The target is a porin from Mycobacterium.

Target sequence: MKMIGRAAIWAAAVTVGLAATSGVRASAEDYLYVHTESARTRCSIGTHDVLCVSQTLELPVGFGNNAAEVDDTGKLQYLGVGMVGDPDRDIVLHYGQTYHLQGWTVLPTDHGTRFTNDRTGHGMFVSVHGIYSF

Starting nanobody binder, numbered sequentially along the chain: QVQLQESGGGLVQAGGSLRLSCAGSGRTLSDYSMAWFRQAPGKEREFVSSISSGGYRKVYRDSVKGRFTIARDNAANAVYLQMNSLKPEDTAVYYCAAIDNEDKEVYWGQGTQVTVSS

Co-folded model of the target and the binder:
């Protein structure tokens, strides 16, 4: 059985991701909400960008949660935010599993989480040690 | 350096509306995430709303959600705060801020007074 592990993992992840992408129409207003197993990183995923709140991100704006946004061109920005996510809609990202959400490939690990836009190859890596775009 | 100038403040009765404007000069605002803050007498400056450079993300403090709307017009080099259903507790000096990702700096405007009478 060739590629069976990827197909099986994909089917399970795709099932969760398919429920999250059932709208089909990609809209900046239709966000998917995720958090890592540790819940130290919470994100909302749109078709054009990913926004993550992280306790390791310290900005001079100091207004509650600090957040980083990367757009689909790899431009990284920082925002002051009050809240990210909808607890009733969050998907838990399990370490070592690859997710495909809103046109982004998401790979959570215990060292950090990578978000890669499937069309452009740009994205960001979010960890307790920092955030960088690529 | 980017320079920011707020306008549109004033005195308004509770339930009324105001639209604040923040004009940028020296640099295009299109490279910045932009925010509004406010500071009431004797209180610390507090976050009101922010908007990403592309306009994809808009954030509001809970007490203004549904009443305030942030918008940007990058061609006009400006950011706006539409404030509806104003309450006396919204009385403050409102500041525009530009967040520079490269410098990790925040650039502030001079502020505009908003006074809401009951």
């Amino acid at each position: 059985m060739k590629m069976i592990g990827r197909a099986a993992i994909w089917a399970a992840a795709v099932t969760v991701g398919l429920a999250a992408t059932s709208g089909v129409r990609a809209s900046a207003e239709d966000y998917l909400y995720v958090h890592t197993e540790s819940a130290r990183t919470r994100c909302s995923i749109g078709t054009h960008d990913v926004l993550c709140v992280s306790q390791t991100l310290e900005l001079p704006v100091g207004f509650g949660n600090n957040a980083a946004e990367v757009d689909d061109t790899g431009k990284l920005q920082y925002l002051g935010v009050g809240m990210v996510g909808d607890p009733d809609r969050d998907i838990v990202l399990h370490y070592g599993q690859t997710y495909h959400l809103q046109g982004w490939t998401v790979l959570p690990t215990d060292h950090g989480t990578r978000f890669t836009n499937d069309r452009t190859g740009h994205g960001m890596f979010v960890s307790v040690h920092g955030i960088y775009s690529f | 350096q980017v320079q920011l100038q707020e306008s549109g403040g004033g005195l308004v009765q509770a339930g009324g509306s105001l639209r604040l404007s923040c004009a940028g000069s020296g640099r295009t605002l299109s490279d910045y995430s932009m925010a509004w803050f406010r500071q009431a007498p004797g209180k610390e400056r507090e976050f009101v709303s922010s908007i990403s450079s592309g306009g994809y993300r808009k954030v509001y403090r809970d007490s203004v959600k549904g009443r305030f709307t942030i918008a940007r017009d990058n061609a006009a080099n400006a950011v706006y705060l539409q404030m509806n259903s104003l309450k006396p507790e919204d009385t403050a000096v409102y500041y525009c801020a530009a967040i520079d990702n490269e410098d990790k700096e925040v650039y502030w405007g001079q502020g505009t007074q908003v006074t809401v009478s009951s």

Every structure and every change in binding described here is a prediction, not a measurement.

The first mutant carries K104I in CDR3, where the lysine only grazes target P60. In our computational screen, the replacement is predicted to leave binding about unchanged. I104 rests on target P60 and binder I99 reaches target F63, but binder V106 loses P60. This looks like an even trade of nonpolar contacts, and the parent sequence stays as it is.

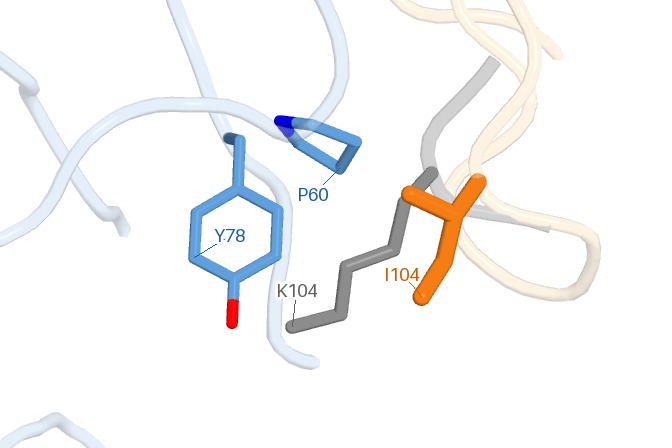
K104I beside target P60 and Y78, with the old side chain gray, the new one orange and target residues blue. Each close-up shows one of several predicted models, with close polar atoms joined by dashes; a bond that most other predictions lack is treated as absent in the text.

The next mutant pairs S33L in CDR1 with R57Y in CDR2. Binder S33 hydrogen-bonds to the backbone of target Y78. Binder R57 forms a salt bridge with target D49, hydrogen-bonds to the side chain and backbone of S44, and lies against Y31, L51, E69 and L79. With both replacements present, the binder's hold is expected to loosen greatly. No reliable bound structure emerges. Lost polar bonds are a likely cause, though either replacement could be responsible.

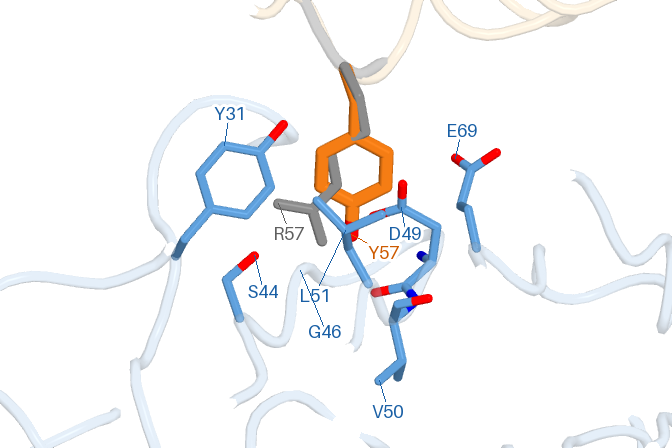
R57Y, overlaid on the parent's pose, among target residues including Y31, S44, D49 and L51.

V59I enlarges a CDR2 side chain that touches target V81. Relative to the parent sequence, it is predicted to bind about the same. I59 keeps V81 and adds target L79, while binder I99 gains target F63. Valine apparently covers this hydrophobic spot well enough, and it stays.

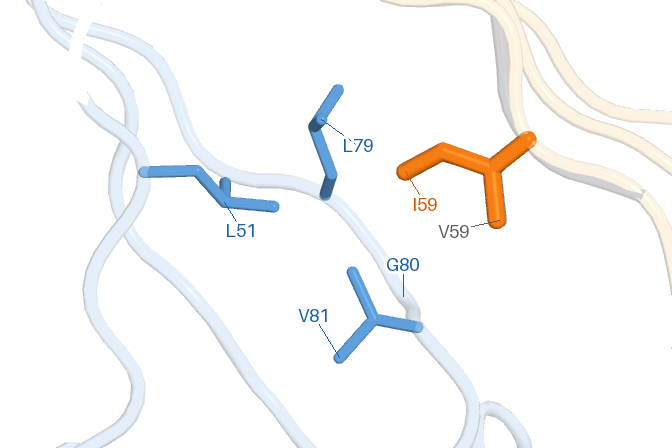
V59I near target L51, L79, G80 and V81, with the parent overlaid on the mutant's pose.

R57Y now comes with I99S. The arginine bonds to target S44 and D49, and the CDR3 isoleucine sits against target V61. The pair is predicted to weaken binding sharply. The mutant cannot be placed on the target with confidence. It presumably gives up both a charge pair and a hydrophobic contact, whose costs cannot be separated here.

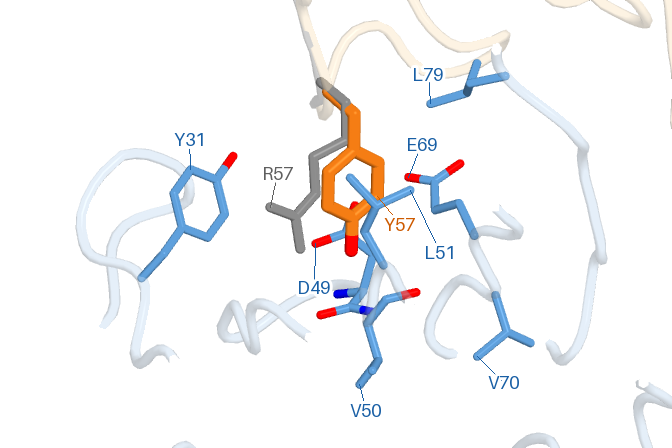
R57Y, overlaid on the parent's pose, near target Y31, D49, L51, E69 and L79.

R57F changes only the arginine that reaches target S44 and D49. With phenylalanine there, the modelled hold on the target loosens greatly, and no dependable pose is found. The ring offers packing surface but no positive charge or hydrogen-bond donors, which suggests that arginine's polar tip is what this site needs.

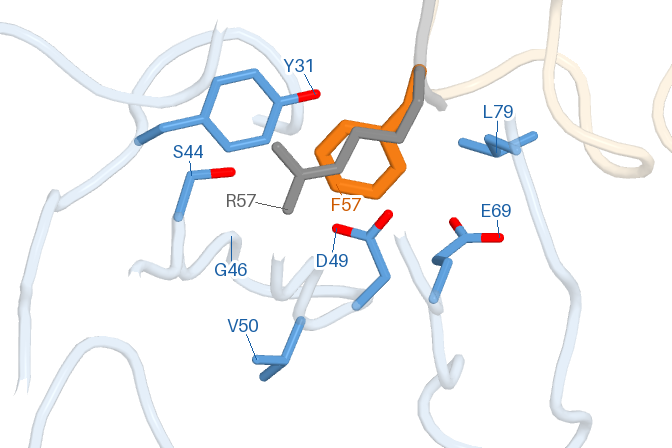
R57F, overlaid on the parent's pose, near target Y31, S44, D49 and L79.

Y32I replaces a CDR1 tyrosine that brushes target Q77. Compared with the parent sequence, predicted binding is about the same. I32 is just as marginal to Q77, and binder I99 picks up target L79. The position seems peripheral, and the replacement is not kept.

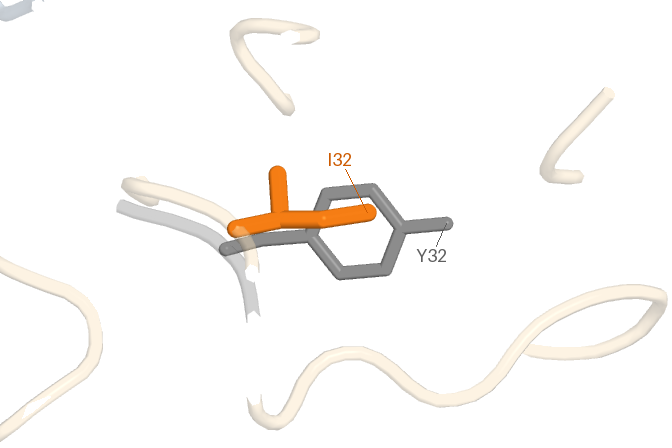
Y32I, with no target residue near enough to be drawn.

S53D and R57E put two acids into CDR2. Binder S53 hydrogen-bonds to target Q77 through both backbone and side chain, and binder R57 pairs with target D49. The computation predicts much weaker binding, with no trustworthy pose. E57 would face the target's acidic D49 and E69, so repulsion is plausible, although the share due to D53 is unknown.

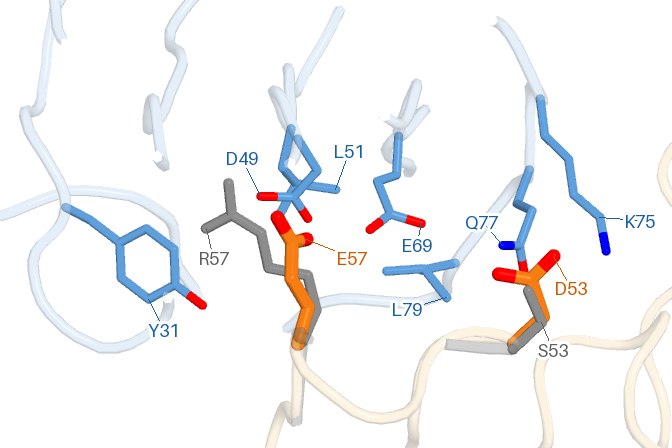
R57E and S53D, overlaid on the parent's pose, near target D49, E69, K75 and Q77.

R57Y is next made alone, again at the residue that bonds to target S44 and D49. Provided it is present, the binder's hold is expected to loosen severely. The bound arrangement is uncertain, and a tyrosine hydroxyl seems no substitute for arginine's charged group. This replacement is enough to account for the losses in both double mutants that contain it.

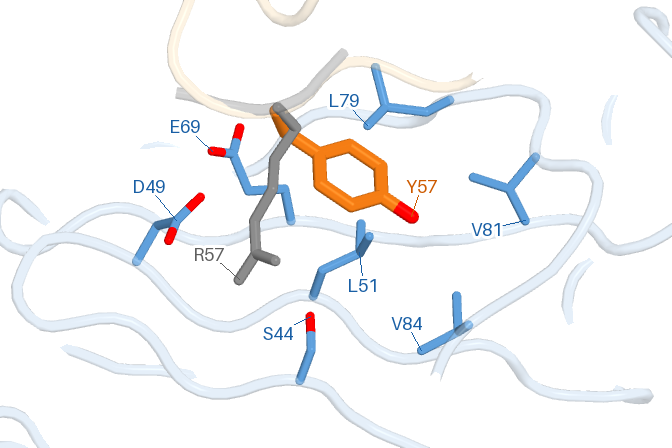
R57Y, overlaid on the parent's pose, near target S44, D49, L51, E69 and L79.

S52T and S53I alter neighbouring CDR2 serines, the first touching target L79 and the second hydrogen-bonded to target Q77. Relative to the parent sequence, the mutant is predicted to bind better, and both replacements are carried forward. T52 contacts both Q77 and L79. I53 keeps the backbone hydrogen bond to Q77 and trades the side-chain bond for packing. In the binder's framework, F47 exchanges target F63 for G82, and W108 takes up F63. The salt bridge from binder D31 to target K75 disappears, as does the backbone bond from binder Y56 to target Y31. Closer packing along the target strand probably outweighs these losses, but neither replacement can be credited alone.

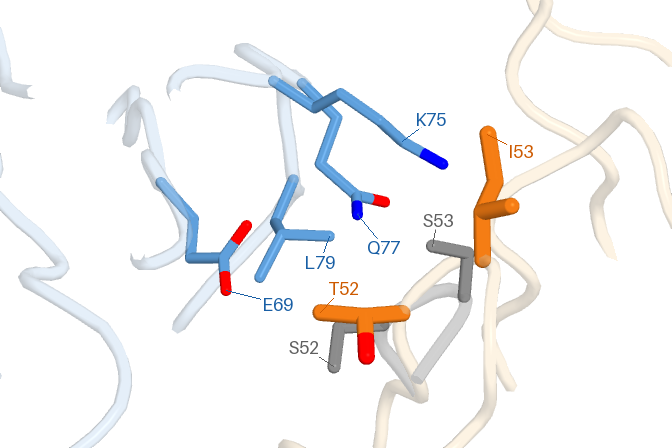
S52T and S53I beside target E69, K75, Q77 and L79.

T52P is combined with V59I. The threonine lies against target Q77 and L79, and the valine against target V81. In the screen, this pair is predicted to weaken binding. P52 retains only L79, I59 still touches V81, and binder Y56 and N101 lose packing with target D49 and Y78, respectively. Since V59I is about neutral in the starting design, proline is the likelier cause, perhaps because it constrains the CDR2 backbone.

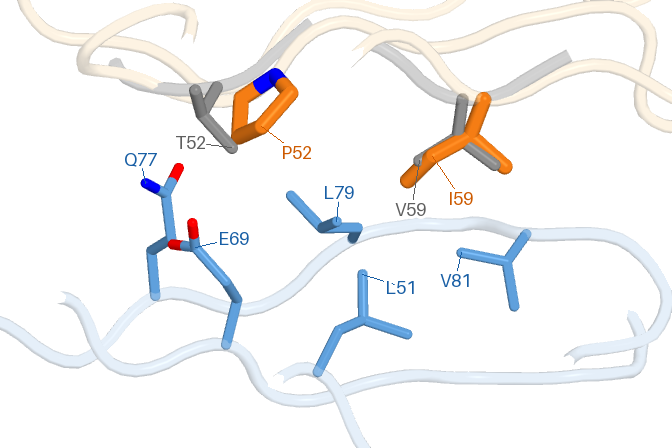
T52P and V59I with target L51, E69, Q77, L79 and V81.

G55R and N101L change a CDR2 glycine with no lasting target contact and a CDR3 asparagine that touches target Q77 and Y78, hydrogen-bonding to the Y78 backbone. With both present, the computed hold loosens greatly. R55 finds no stable partner, while L101 keeps the packing but lacks the hydrogen bond. That missing bond may explain the drop, as may the loss of glycine's flexibility.

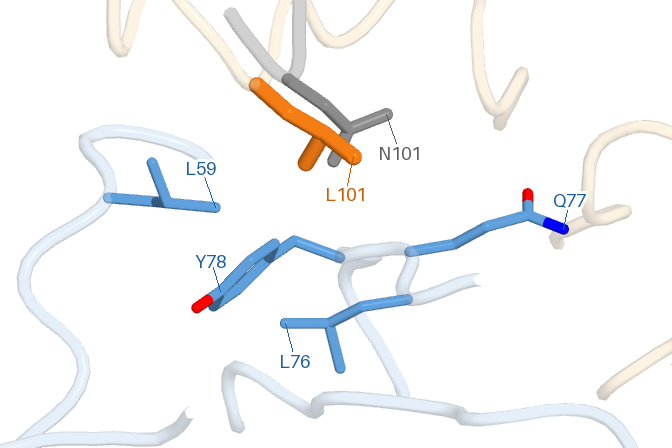
N101L beside target L59, L76, Q77 and Y78.

S33H puts a ring in place of the serine bonded to the backbone of target Y78. Against the parent sequence, it is predicted to bind far worse. H33 keeps that bond and adds contact with target L79, yet binder F47 comes away from target G80, V81 and G82. The larger side chain may tilt the binder off this stretch of the target.

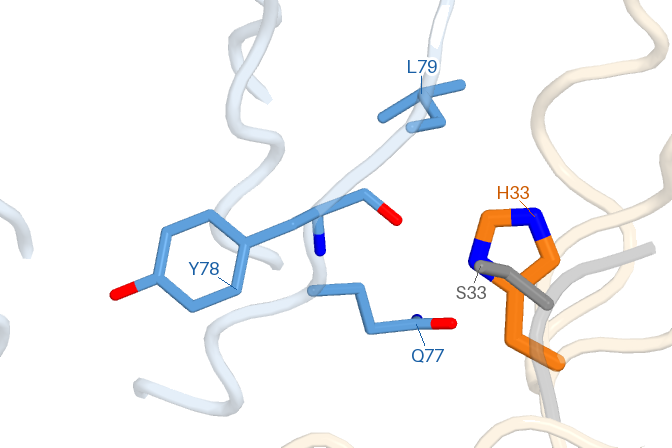
S33H next to target Q77, Y78 and L79.

Y56H replaces a CDR2 tyrosine that, in the current parent, rests against target R25 and D49. It is predicted to strengthen binding and joins the parent sequence. H56 instead touches target E69 and hydrogen-bonds to it, while binder R45 gains target F63. The smaller ring probably places a donor where the acidic side chain can use it.

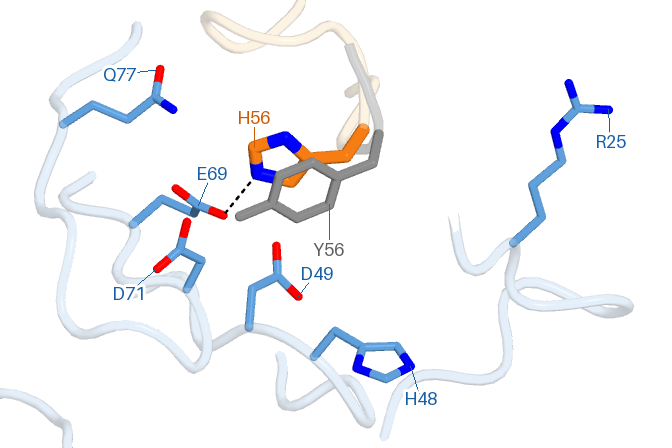
Y56H among target R25, H48, D49, E69, D71 and Q77.

S33D comes with T52N. Binder S33 bonds to the backbone of target Y78, and binder T52 now contacts target E69, Q77 and L79. Given these replacements, the hold is expected to loosen sharply. No convincing complex is modelled. Burying a charge at position 33 or losing threonine's methyl group could each be costly.

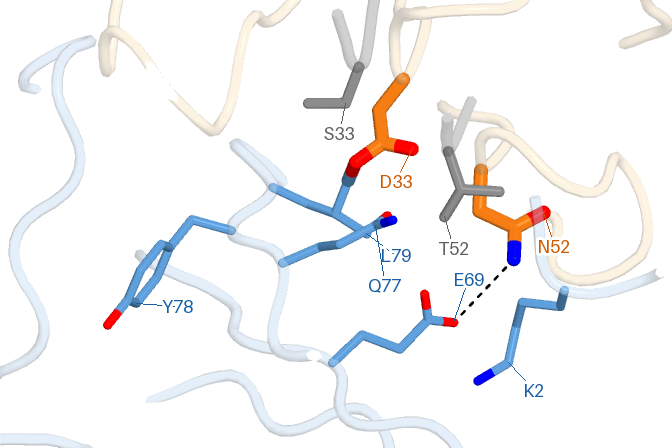
S33D and T52N with target E69, Q77, Y78 and L79.

N101Q lengthens the CDR3 amide that contacts target Q77 and Y78 and bonds to the Y78 backbone. Relative to the parent sequence, it is predicted to bind better, and it is kept. Q101 preserves the hydrogen bond and the Q77 contact but no longer packs against Y78. Binder S33 gains target L79, while binder R45 and K104 lose target F63 and L59, respectively. These contacts do not clearly explain the gain, though the longer side chain may make its bond with less strain.

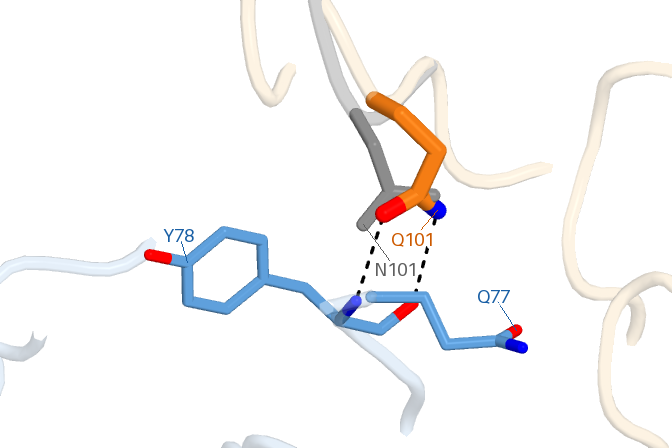
N101Q beside target Q77 and Y78.

R57G removes the side chain that lies against target Y31 and L51 and bonds to S44 and D49. The screen predicts a large loss of binding, and the binder has no well-defined placement. Glycine can supply none of those side-chain contacts, and the replacements kept so far apparently cannot compensate.

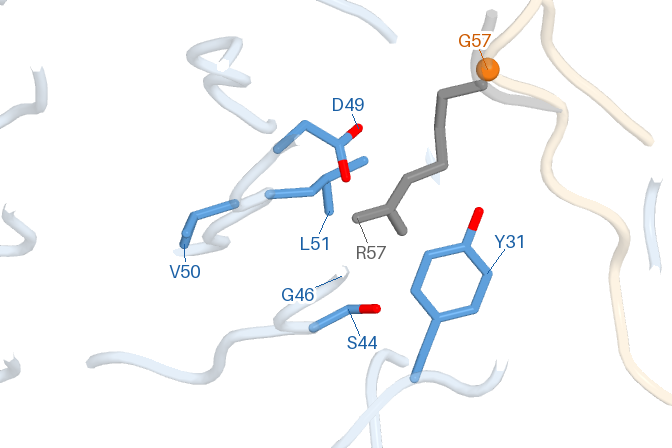
R57G, overlaid on the parent's pose, near target Y31, S44, D49 and L51.

T52K and I99Q replace a threonine touching target E69 and Q77 and an isoleucine touching target V61. With the two in place, the predicted hold loosens greatly. No pose is reliable enough to read contacts from. Lysine may be too long for the site despite the nearby acid, and glutamine may suit the nonpolar V61 poorly.

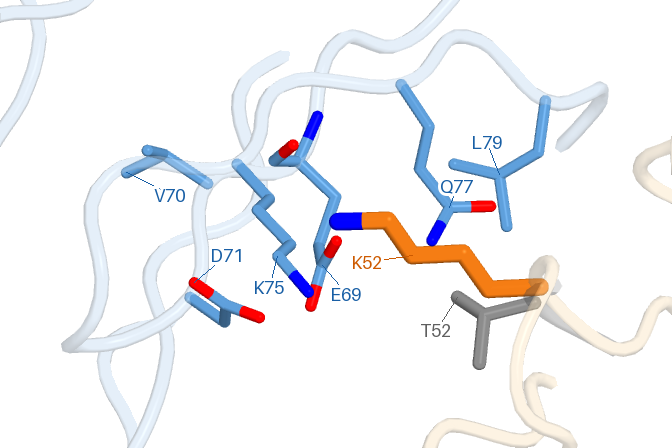
T52K, overlaid on the parent's pose, near target E69, D71, Q77 and L79.

R57I is paired with K104L. The arginine bonds to target S44 and D49, and the lysine now lies along target P60 and Y78. Compared with the parent sequence, the mutant is predicted to bind far worse. I57 merely touches D49, and L104 contacts target L59 and Y78. Binder H56 loses its bond to target E69, and binder T52 and I53 each lose packing. Arginine's removal probably unsettles CDR2, although K104L is not tested alone.

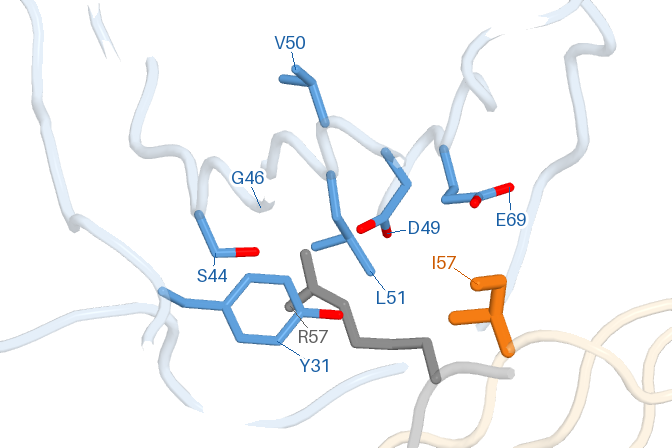
R57I among target residues including Y31, S44, D49, L51 and E69.

The best design carries S52T, S53I, Y56H and N101Q. It is predicted to bind far better than the start, with a confidently modelled interface.

Final sequence: QVQLQESGGGLVQAGGSLRLSCAGSGRTLSDYSMAWFRQAPGKEREFVSSITIGGHRKVYRDSVKGRFTIARDNAANAVYLQMNSLKPEDTAVYYCAAIDQEDKEVYWGQGTQVTVSS

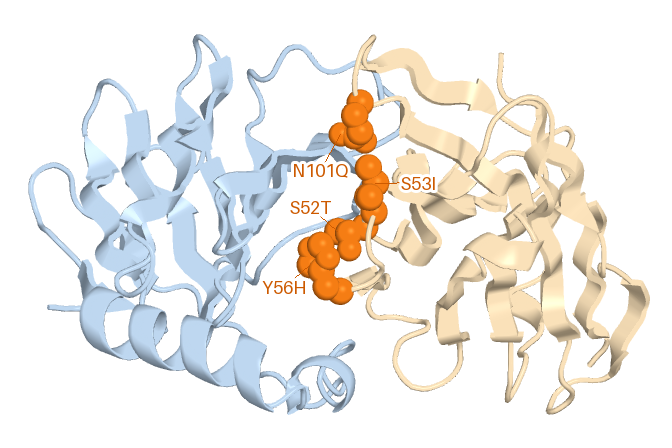
The whole final complex, with the target pale blue, the binder pale orange and side chains that differ from the start as orange spheres.

Above all, the predictions favor arginine at binder position 57, where it pairs with target D49, hydrogen-bonds to S44 and lies against Y31 and L51. Every mutant with an aromatic, aliphatic, acidic or glycine residue there fares far worse. Beside it, histidine at 56 is preferred to tyrosine, probably for its bond to target E69.

Along the target strand from Q77 to V81, the predictions favor close packing combined with hydrogen bonds to the backbone. The branched binder pair T52 and I53 covers Q77. A small serine at 33 and an amide at 101, preferably glutamine, bond to the backbone of target Y78, and binder S50 bonds to that of G80.

Hydrophobic side chains complete the modelled interface. Binder F47 and V59 cover target V81, binder I99 and V106 meet target V61, and binder F37 and W108 meet target F63. Isoleucine at binder position 32, 59 or 104 brings no predicted gain by itself.

The predictions argue most directly against replacing binder R57 or putting a residue as bulky as histidine at 33. Leucine or aspartate at 33, proline, asparagine or lysine at 52, polar residues at 99, arginine at 55 and leucine at 101 also appear in mutants predicted to bind worse, but always with a second replacement, so the case against each is less certain.